Substitutions in an antibody Fv directed at NADPH:adrenodoxin oxidoreductase

The target was a Rhabditida protein, or possibly one domain of it, identified by orthology as mitochondrial NADPH:adrenodoxin oxidoreductase: MFELNSERLSLYCNVCLGRDVTYDELCKDYDAVVLAYGARRQKRLQIPNIQSKNVFSGGDFVSWYNAVPNMKAPNLDSNRAVIIGVGNVALDCCRILLSANSDRIIKSDMPTDILEHLSKSRINHVTIIGRRGPL

The starting Fv, numbered sequentially along each chain, was: VH: QVKLVESGGGVVQPGRSLRLSCEASGFTFSDYFMHWVRQAPGKGLEWVAVISDLGDTTYYADSVKGRFTISRDNSKNTVFMQMDSLRAEDTAVYYCHRENDEDRGDGDYWGQGTLVTVSS VL: DIQMTQSPSTLSASVGDRVTITCRASQSIRNELAWYQQKAGKAPKLLIYKASTLQSGVPSRFSGSGSETDFTLTISSLQPDDVATYYCQQEYSNHDTFGQGTKVEIK

A model of the two together, with the target as the first chain:
């Protein structure tokens, strides 16, 4: 098992959802669950109904902060998030969650309403779990 | 180089069974969902079944549900299809297919196909 | 199941012609549509995925467009190497249904 840990980020490679850890365990151990497993994989595995307040699609999160119309703002009033996946969507989600209150994001060209929502984020730790490394 | 090699096709009478195999190489087999797609002679493509990377989730076309079973052995890099209660309409070339990973765009791959003929 | 209807069934055109093939879904599939090319006696080959993204190694004369229910594959200048049957496939549901195919011939 490959690990990379810091104060705000933990990365666990060679960890497979359904083999090494269950969805129910992740929902119990983490306040927010981001599904960035791949659009087709997510759909086929029926993991889980995205209508839950503390579970959201990584793709929907990316679309939301890029101001795609009719996207629901995610619930960021939680402390510990887990991202399932290591692809580009997963890394984008991780970057935004870890820097939600940073000067870099505040000074970006994001719309004001998105910046206000991100500024209220309470996320203080992100764990990434994936079958492969982020390479 | 990704390679998929199907085997197990042949001529059988209606009501009999066959088991198809597809041996994979050149990629991390346990990371991919695998499919069977068939094509009757002179006809179009028909999706048949898919199996998840862990083998715990499967879906079947309505035309084969209850008669066909897709399975995999990740230690042998092999996907299988058990075909029971075969009918004349199951006559086709059966392709093993690795779907494209759309996040990476790493391409889809197909085997050469194996012919199943069901006739009396 | 989501039904995919292609038109035309057969298309004859001259080398250099612009060719369009259409695919209609029985319900919205957003952009989750792929186009395949199959030459006689060969396995299919992916041309386009996500409705409009060209697969690596596919000639730039191929392009895809559309969303929701109506999709188009375009060959900007038909070449002899493009004689094949073309299939659309929806990837939106868990039953990955194909269209019935469009055979492209040279006059």
């Amino acid at each position: 098992m490959f690990e990379l840990n810091s104060e705000r980020l933990s990365l666990y490679c060679n960890v497979c959802l359904g083999r090494d850890v269950t969805y129910d365990e992740l929902c119990k151990d983490y306040d927010a669950v981001v599904l960035a497993y791949g659009a087709r994989r997510q759909k086929r595995l029926q993991i889980p109904n995205i209508q839950s307040k503390n579970v959201f699609s990584g793709g929907d999160f990316v679309s939301w902060y890029n101001a795609v119309p009719n996207m629901k703002a995610p619930n960021l009033d939680s402390n510990r998030a887990v991202i399932i996946g290591v692809g580009n969507v997963a890394l984008d989600c991780c970057r935004i969650l870890l820097s939600a209150n940073s000067d870099r994001i505040i000074k970006s060209d994001m719309p004001t309403d998105i910046l206000e929502h991100l500024s209220k984020s309470r996320i203080n730790h992100v764990t990434i779990i994936g079958r492969r490394g982020p390479l | 180089q990704v390679k998929l090699v199907e085997s197990g096709g042949g001529v059988v009478q209606p009501g009999r069974s066959l088991r198809l195999s597809c041996e994979a190489s050149g990629f991390t087999f346990s990371d991919y969902f695998m499919h069977w797609v068939r094509q009757a002679p002179g006809k179009g493509l028909e999706w048949v079944a898919v199996i998840s990377d862990l083998g715990d989730t499967t879906y079947y076309a309505d035309s084969v549900k209850g008669r066909f079973t897709i399975s995999r052995d990740n230690s042998k890099n092999t996907v299988f299809m058990q075909m029971d209660s075969l009918r004349a309409e199951d006559t086709a070339v059966y392709y093993c297919h690795r779907e494209n990973d759309e996040d990476r765009g790493d391409g889809d791959y197909w085997g050469q196909g194996t012919l199943v003929t069901v006739s009396s | 199941d989501i039904q995919m209807t292609q038109s035309p069934s057969t298309l004859s055109a001259s080398v250099g012609d612009r060719v369009t093939i259409t695919c209609r879904a029985s319900q919205s599939i957003r952009n989750e549509l792929a186009w395949y090319q199959q030459k006689a006696g060969k396995a299919p080959k992916l041309l386009i995925y996500k409705a409009s993204t060209l697969q690596s190694g596919v000639p730039s004369r191929f392009s895809g467009s559309g969303s929701e229910t109506d999709f188009t594959l375009t060959i900007s200048s038909l070449q002899p190497d493009d004689v094949a049957t073309y299939y659309c496939q929806q990837e939106y549901s868990n039953h990955d249904t194909f269209g019935q195919g469009t055979k492209v011939e040279i006059k």

All structures and binding outcomes were computed, and none was measured.

The first trial combined heavy-chain S30E and Y59V with light-chain Y92F, and predicted binding was reduced. Heavy-chain Y59 had lain against target R44 and hydrogen-bonded to its backbone, light-chain Y92 had bonded to target K43 through its own backbone, and heavy-chain S30 had lacked a stable contact. The variant could not be placed reliably, and the starting design remained the incumbent.

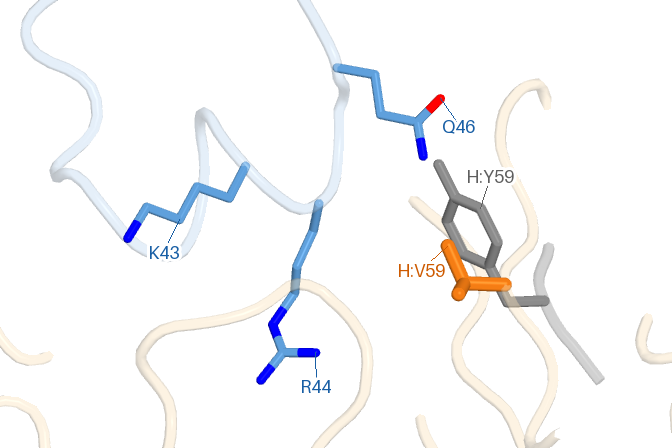
Heavy-chain Y59V beside target K43, R44 and Q46, with the old side chain gray, the new one orange and the target residues blue. Dashes in these pictures mark polar contacts in a single prediction; some don't hold up in repeat predictions, and the text doesn't count them.

Heavy-chain F33L with light-chain Y92F came out behind in the prediction in trial 2. The F33 ring had rested on target R41, R44 and L45, but the variant's position was uncertain. Because both trials contained Y92F, neither isolated a heavy-chain effect.

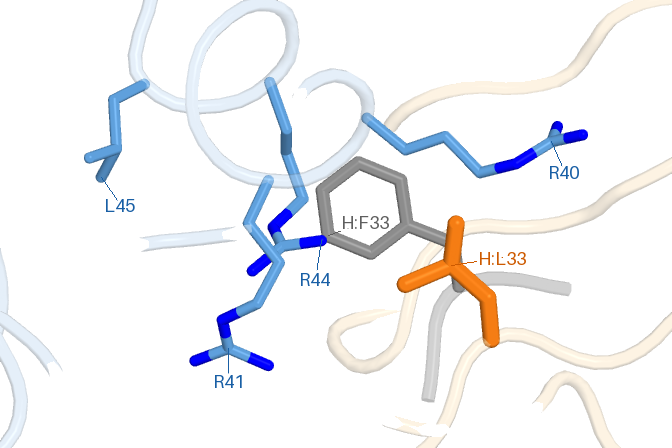
Heavy-chain F33L with target R40, R41, R44 and L45.

In trial 3, heavy-chain S30H and E99N lowered predicted affinity. E99 had formed salt bridges with target R40 and R44, which a neutral asparagine could not reproduce. This was a plausible cause, although no dependable complex emerged and S30H might have contributed.

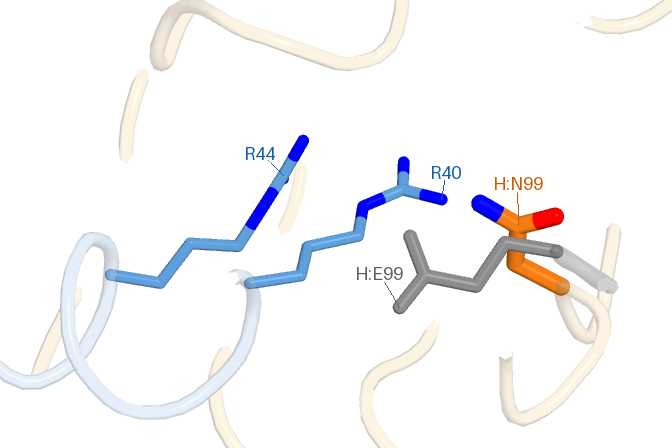
Heavy-chain E99N with target R40 and R44.

Trial 4 introduced heavy-chain D103E and R104F with light-chain N94Q, and predicted affinity rose sharply. Heavy-chain D103 had only grazed target G38, whereas the longer glutamate reached target Y37, hydrogen-bonded to the backbone of V86 and G87, and paired with R131. Heavy-chain R104 had held a positive charge near target R132; phenylalanine removed this likely repulsion and settled against target V86 and R132.

Light-chain Q94 largely gave up the asparagine's packing with target R44, while new contacts elsewhere included a salt bridge from light-chain R30 to target D60. The credit could not be divided, and all three substitutions entered the incumbent.

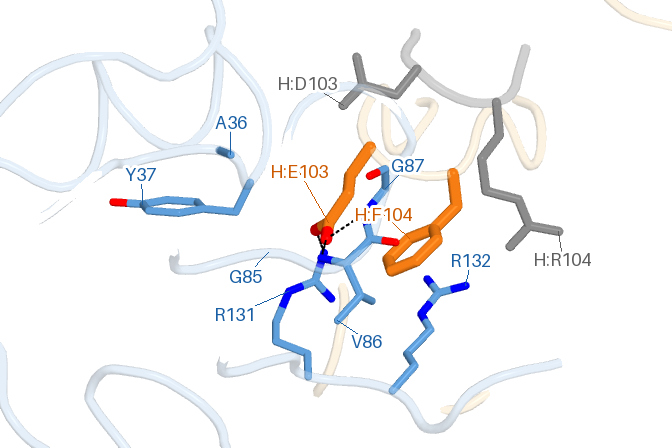
Heavy-chain D103E and R104F with target Y37, V86, G87, R131 and R132.

Heavy-chain D101Q with light-chain E91Y and D96Y was predicted to be very harmful in trial 5. Each substitution removed a salt-bridging acid: D101 had paired with target R131 and R132, E91 with target R40, and D96 with target R44. No reliable binding mode was found, probably reflecting their combined loss against a basic surface.

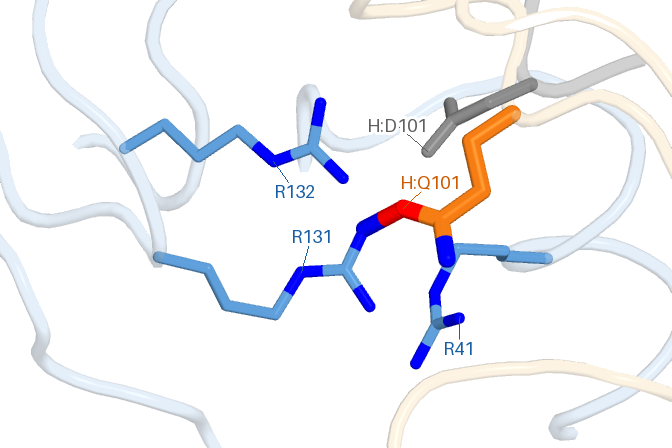
Heavy-chain D101Q with target R41, R131 and R132.

Trial 6 paired heavy-chain D101Y with F104Y, and predicted binding was greatly reduced. The first again removed the charge facing target R131 and R132, and the second added a hydroxyl to the ring beside target V86. The complex was too uncertain to reveal the new contacts.

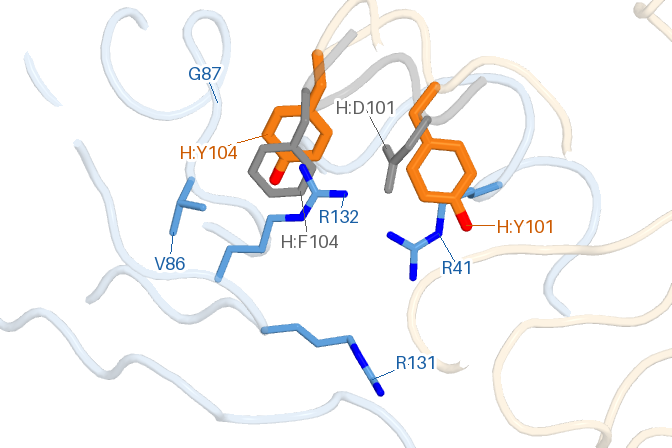
Heavy-chain D101Y and F104Y with target V86, R131 and R132.

With heavy-chain F104L alone, in trial 7, predicted affinity decreased. Leucine kept the contact with target V86 but not R132, and heavy-chain E103 lost its hydrogen bonds to the target backbone. The flat ring apparently supplied something that hydrophobicity alone did not.

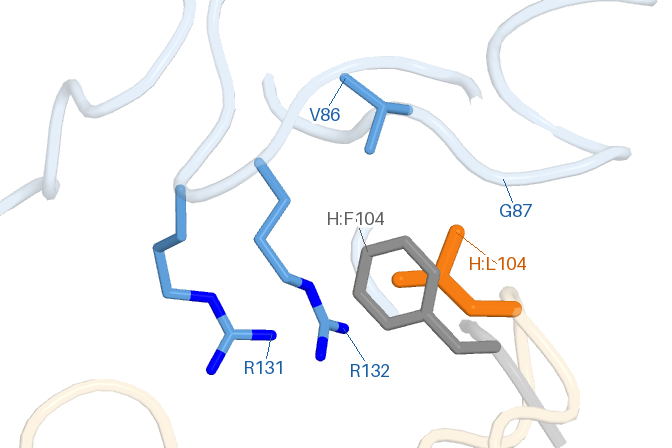
Heavy-chain F104L with target V86, G87, R131 and R132.

Heavy-chain T57N and N100L improved predicted binding in trial 8. T57 had merely brushed target R44 and L45, while asparagine lay against target Q46 and hydrogen-bonded to it. Heavy-chain N100 had lacked a steady partner, while leucine met target R40, whose long side chain offers some nonpolar surface. Either could have been responsible, and both were carried forward.

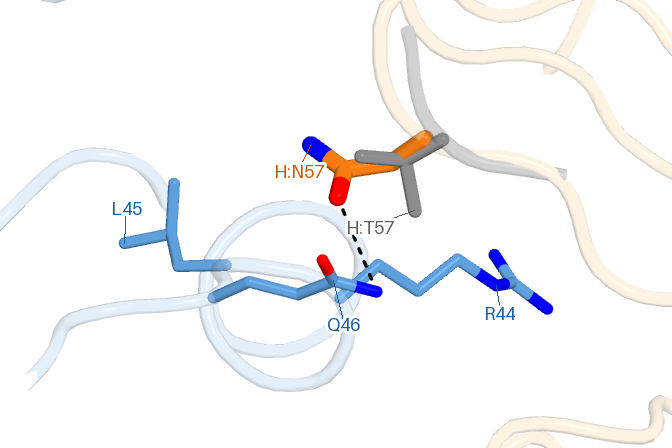
Heavy-chain T57N with target R44, L45 and Q46.

Trial 9, comprising heavy-chain N57D, L100F and E102Y, came out far behind in the prediction. D57 lost target Q46, and F100 exchanged packing with target R40 for a backbone hydrogen bond. Heavy-chain E102 had bonded to the backbone of target A39 and R40, a role suited to a carboxylate, whereas tyrosine simply leaned on A39. The whole binder also shifted, obscuring the individual effects.

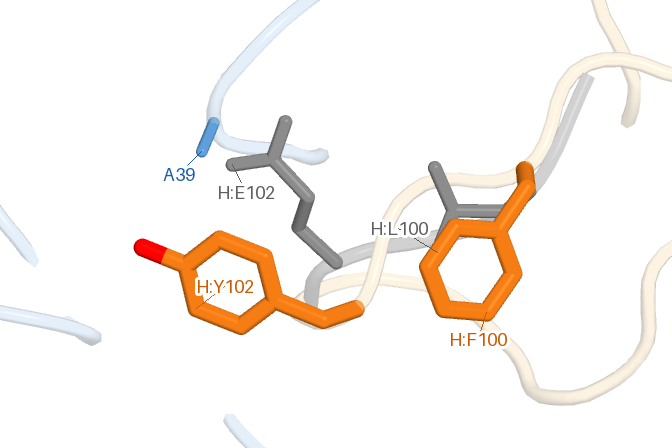
Heavy-chain E102Y and L100F near target A39, with the old binder laid onto the new pose.

Light-chain E91G left predicted binding essentially unchanged in trial 10, and the incumbent was retained. Glycine lost the packing and salt bridge with target R40 but kept the backbone hydrogen bond to target K43. A new bond from light-chain Q89 to target R40 may have compensated.

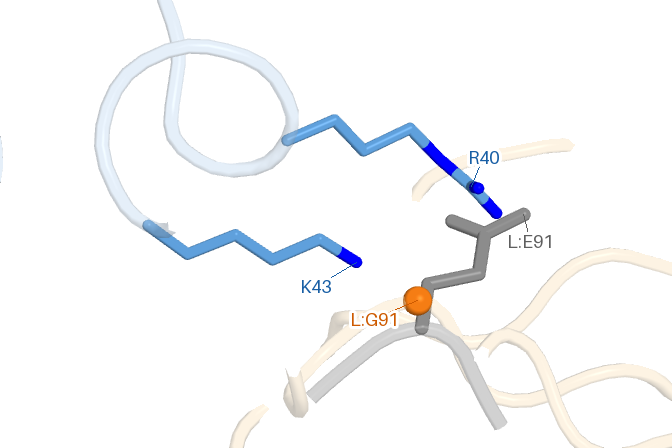
Light-chain E91G with target R40 and K43.

In trial 11, heavy-chain F104Q made predicted affinity fall steeply. The ring had spanned target V86, R131 and R132, but glutamine touched only R132, and heavy-chain E103 lost its salt bridge to target R131. Together with the leucine result, this suggested that phenylalanine both filled the site and supported its neighbour.

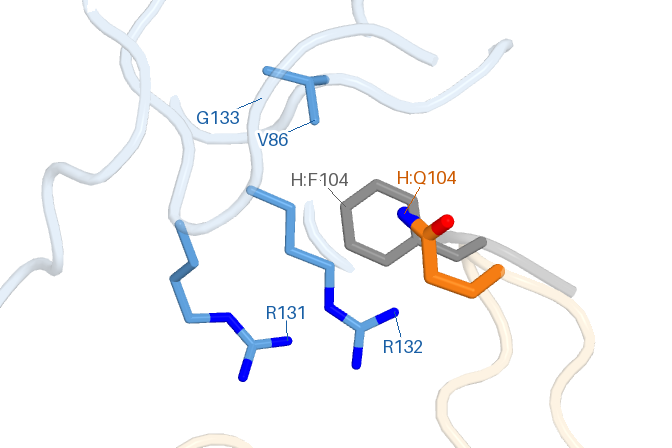
Heavy-chain F104Q with target V86, R131 and R132.

Light-chain E91D, in trial 12, was predicted to be harmless but offered no clear gain and was not adopted. The shorter acid preserved the contacts with target R40 and K43. Since glycine had served about equally well, the side chain here seemed to matter little.

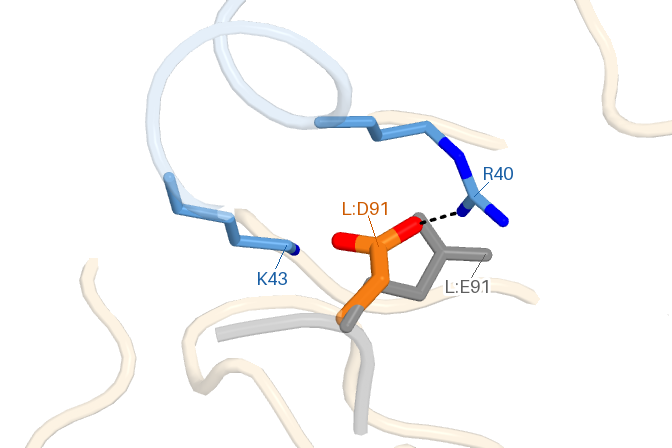
Light-chain E91D with target R40 and K43.

Trial 13 joined heavy-chain D31A and Y59R to light-chain S93G, and predicted binding was reduced. Alanine gave up the salt bridge to target R132 and backbone hydrogen bonds to target R41 and R131. Heavy-chain R59 left target R44 for K43 and Q46, bringing positive charge into an already basic region, and light-chain G93 lost the backbone bond to target K43. Any of these changes could have contributed.

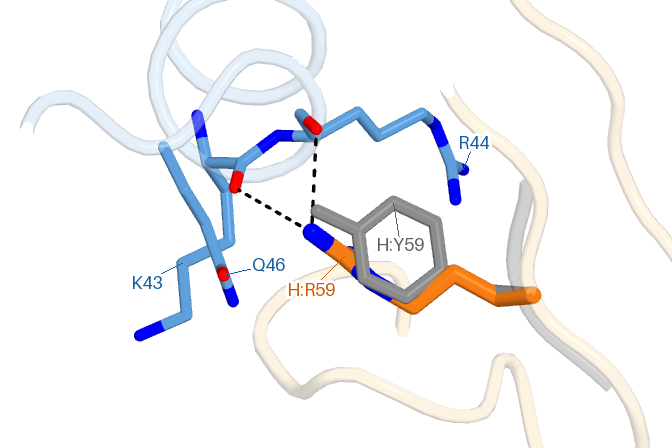
Heavy-chain Y59R with target K43, R44 and Q46.

Heavy-chain F33D increased predicted affinity in trial 14 and passed into the incumbent. Phenylalanine had only rested against target R41 and R44, whereas aspartate formed salt bridges with both. As the substitution came alone, the gain belonged to it, and charge pairing appeared to suit this site better than aromatic packing.

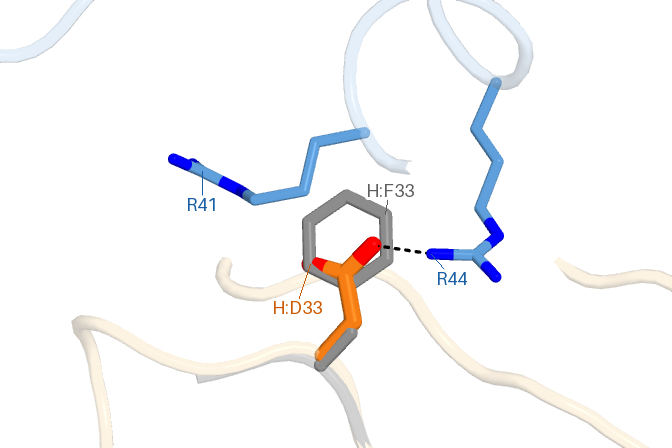
Heavy-chain F33D with target R41 and R44.

In trial 15, heavy-chain D106E with light-chain A34L and E91G came out ahead in the prediction, and all three were kept. Heavy-chain E106 maintained an existing salt bridge to target R132. Light-chain L34 gained only a glancing contact with target R40, while G91 again gave up the salt bridge to that residue. These contacts did not explain the gain.

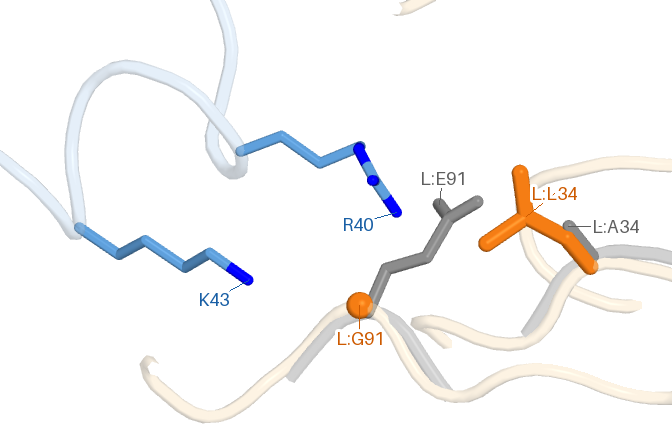
Light-chain E91G and A34L with target R40 and K43.

Trial 16 introduced heavy-chain Y59K, D101G and E103L, and predicted affinity fell sharply. Both acids had paired with target R131, E103 had also bonded to the backbone of target V86, and Y59 had engaged target R44 and Q46. The variant had no trustworthy placement, plausibly because it lost negative charge while gaining a lysine.

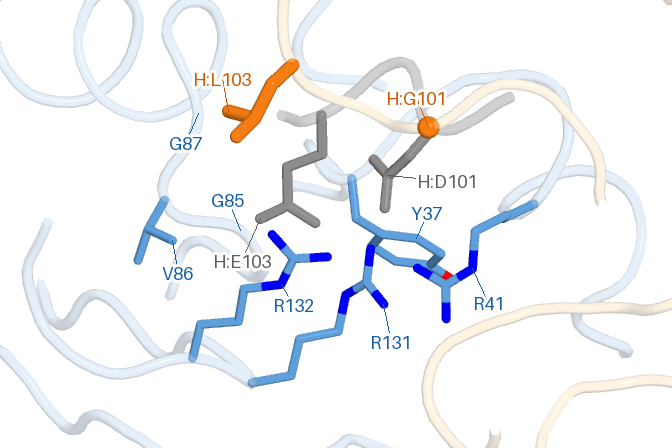
Heavy-chain E103L and D101G near target Y37, V86, R131 and R132, with the variant laid onto the earlier design's pose.

The best design overall was that of trial 15, which had a confidently modelled interface and came out far ahead of the start in the prediction. It carried heavy-chain F33D, T57N, N100L, D103E, R104F and D106E, and light-chain A34L, E91G and N94Q.

Its sequence was: VH: QVKLVESGGGVVQPGRSLRLSCEASGFTFSDYDMHWVRQAPGKGLEWVAVISDLGDNTYYADSVKGRFTISRDNSKNTVFMQMDSLRAEDTAVYYCHRELDEEFGEGDYWGQGTLVTVSS VL: DIQMTQSPSTLSASVGDRVTITCRASQSIRNELLWYQQKAGKAPKLLIYKASTLQSGVPSRFSGSGSETDFTLTISSLQPDDVATYYCQQGYSQHDTFGQGTKVEIK

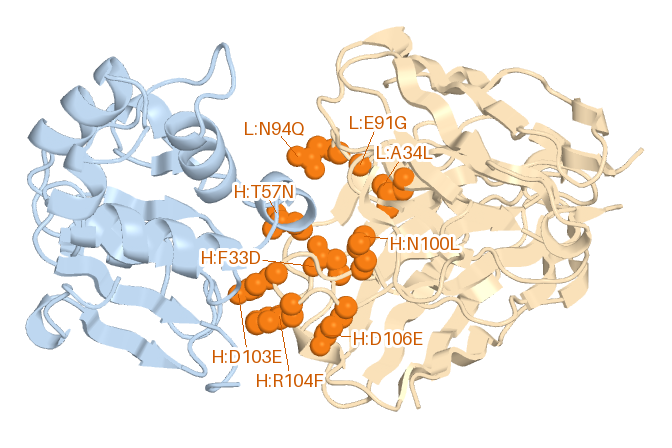
The final complex, with the target pale blue, the binder pale orange and the side chains that differ from the start as orange spheres.

The predictions favored an acidic binder for this arginine-rich surface. Heavy-chain D33, D53 and E99 and light-chain D96 served the patch formed by target R40, R41, K43 and R44, while heavy-chain D31, D101, E103 and E106 served that formed by target R131 and R132. Glutamates at heavy-chain 102 and 103 also reached the target backbone. Among uncharged residues, the clearest preference was for phenylalanine at heavy-chain 104, over leucine and especially glutamine. Heavy-chain N57 and Y59 supplied hydrogen bonds around target R44 and Q46, although neither was tested alone.

The predictions disfavored variants that stripped acids from heavy-chain 31, 99 or 101 to 103, or that placed basic residues at heavy-chain 59 or 104, though this evidence came from combined substitutions. Not every salt bridge was needed, since light-chain 91 tolerated glycine. Nor was every ring worth keeping: the favored design had an acid at heavy-chain 33, beside target R41 and R44, and an aromatic ring at heavy-chain 104, where target V86 adjoined the arginines.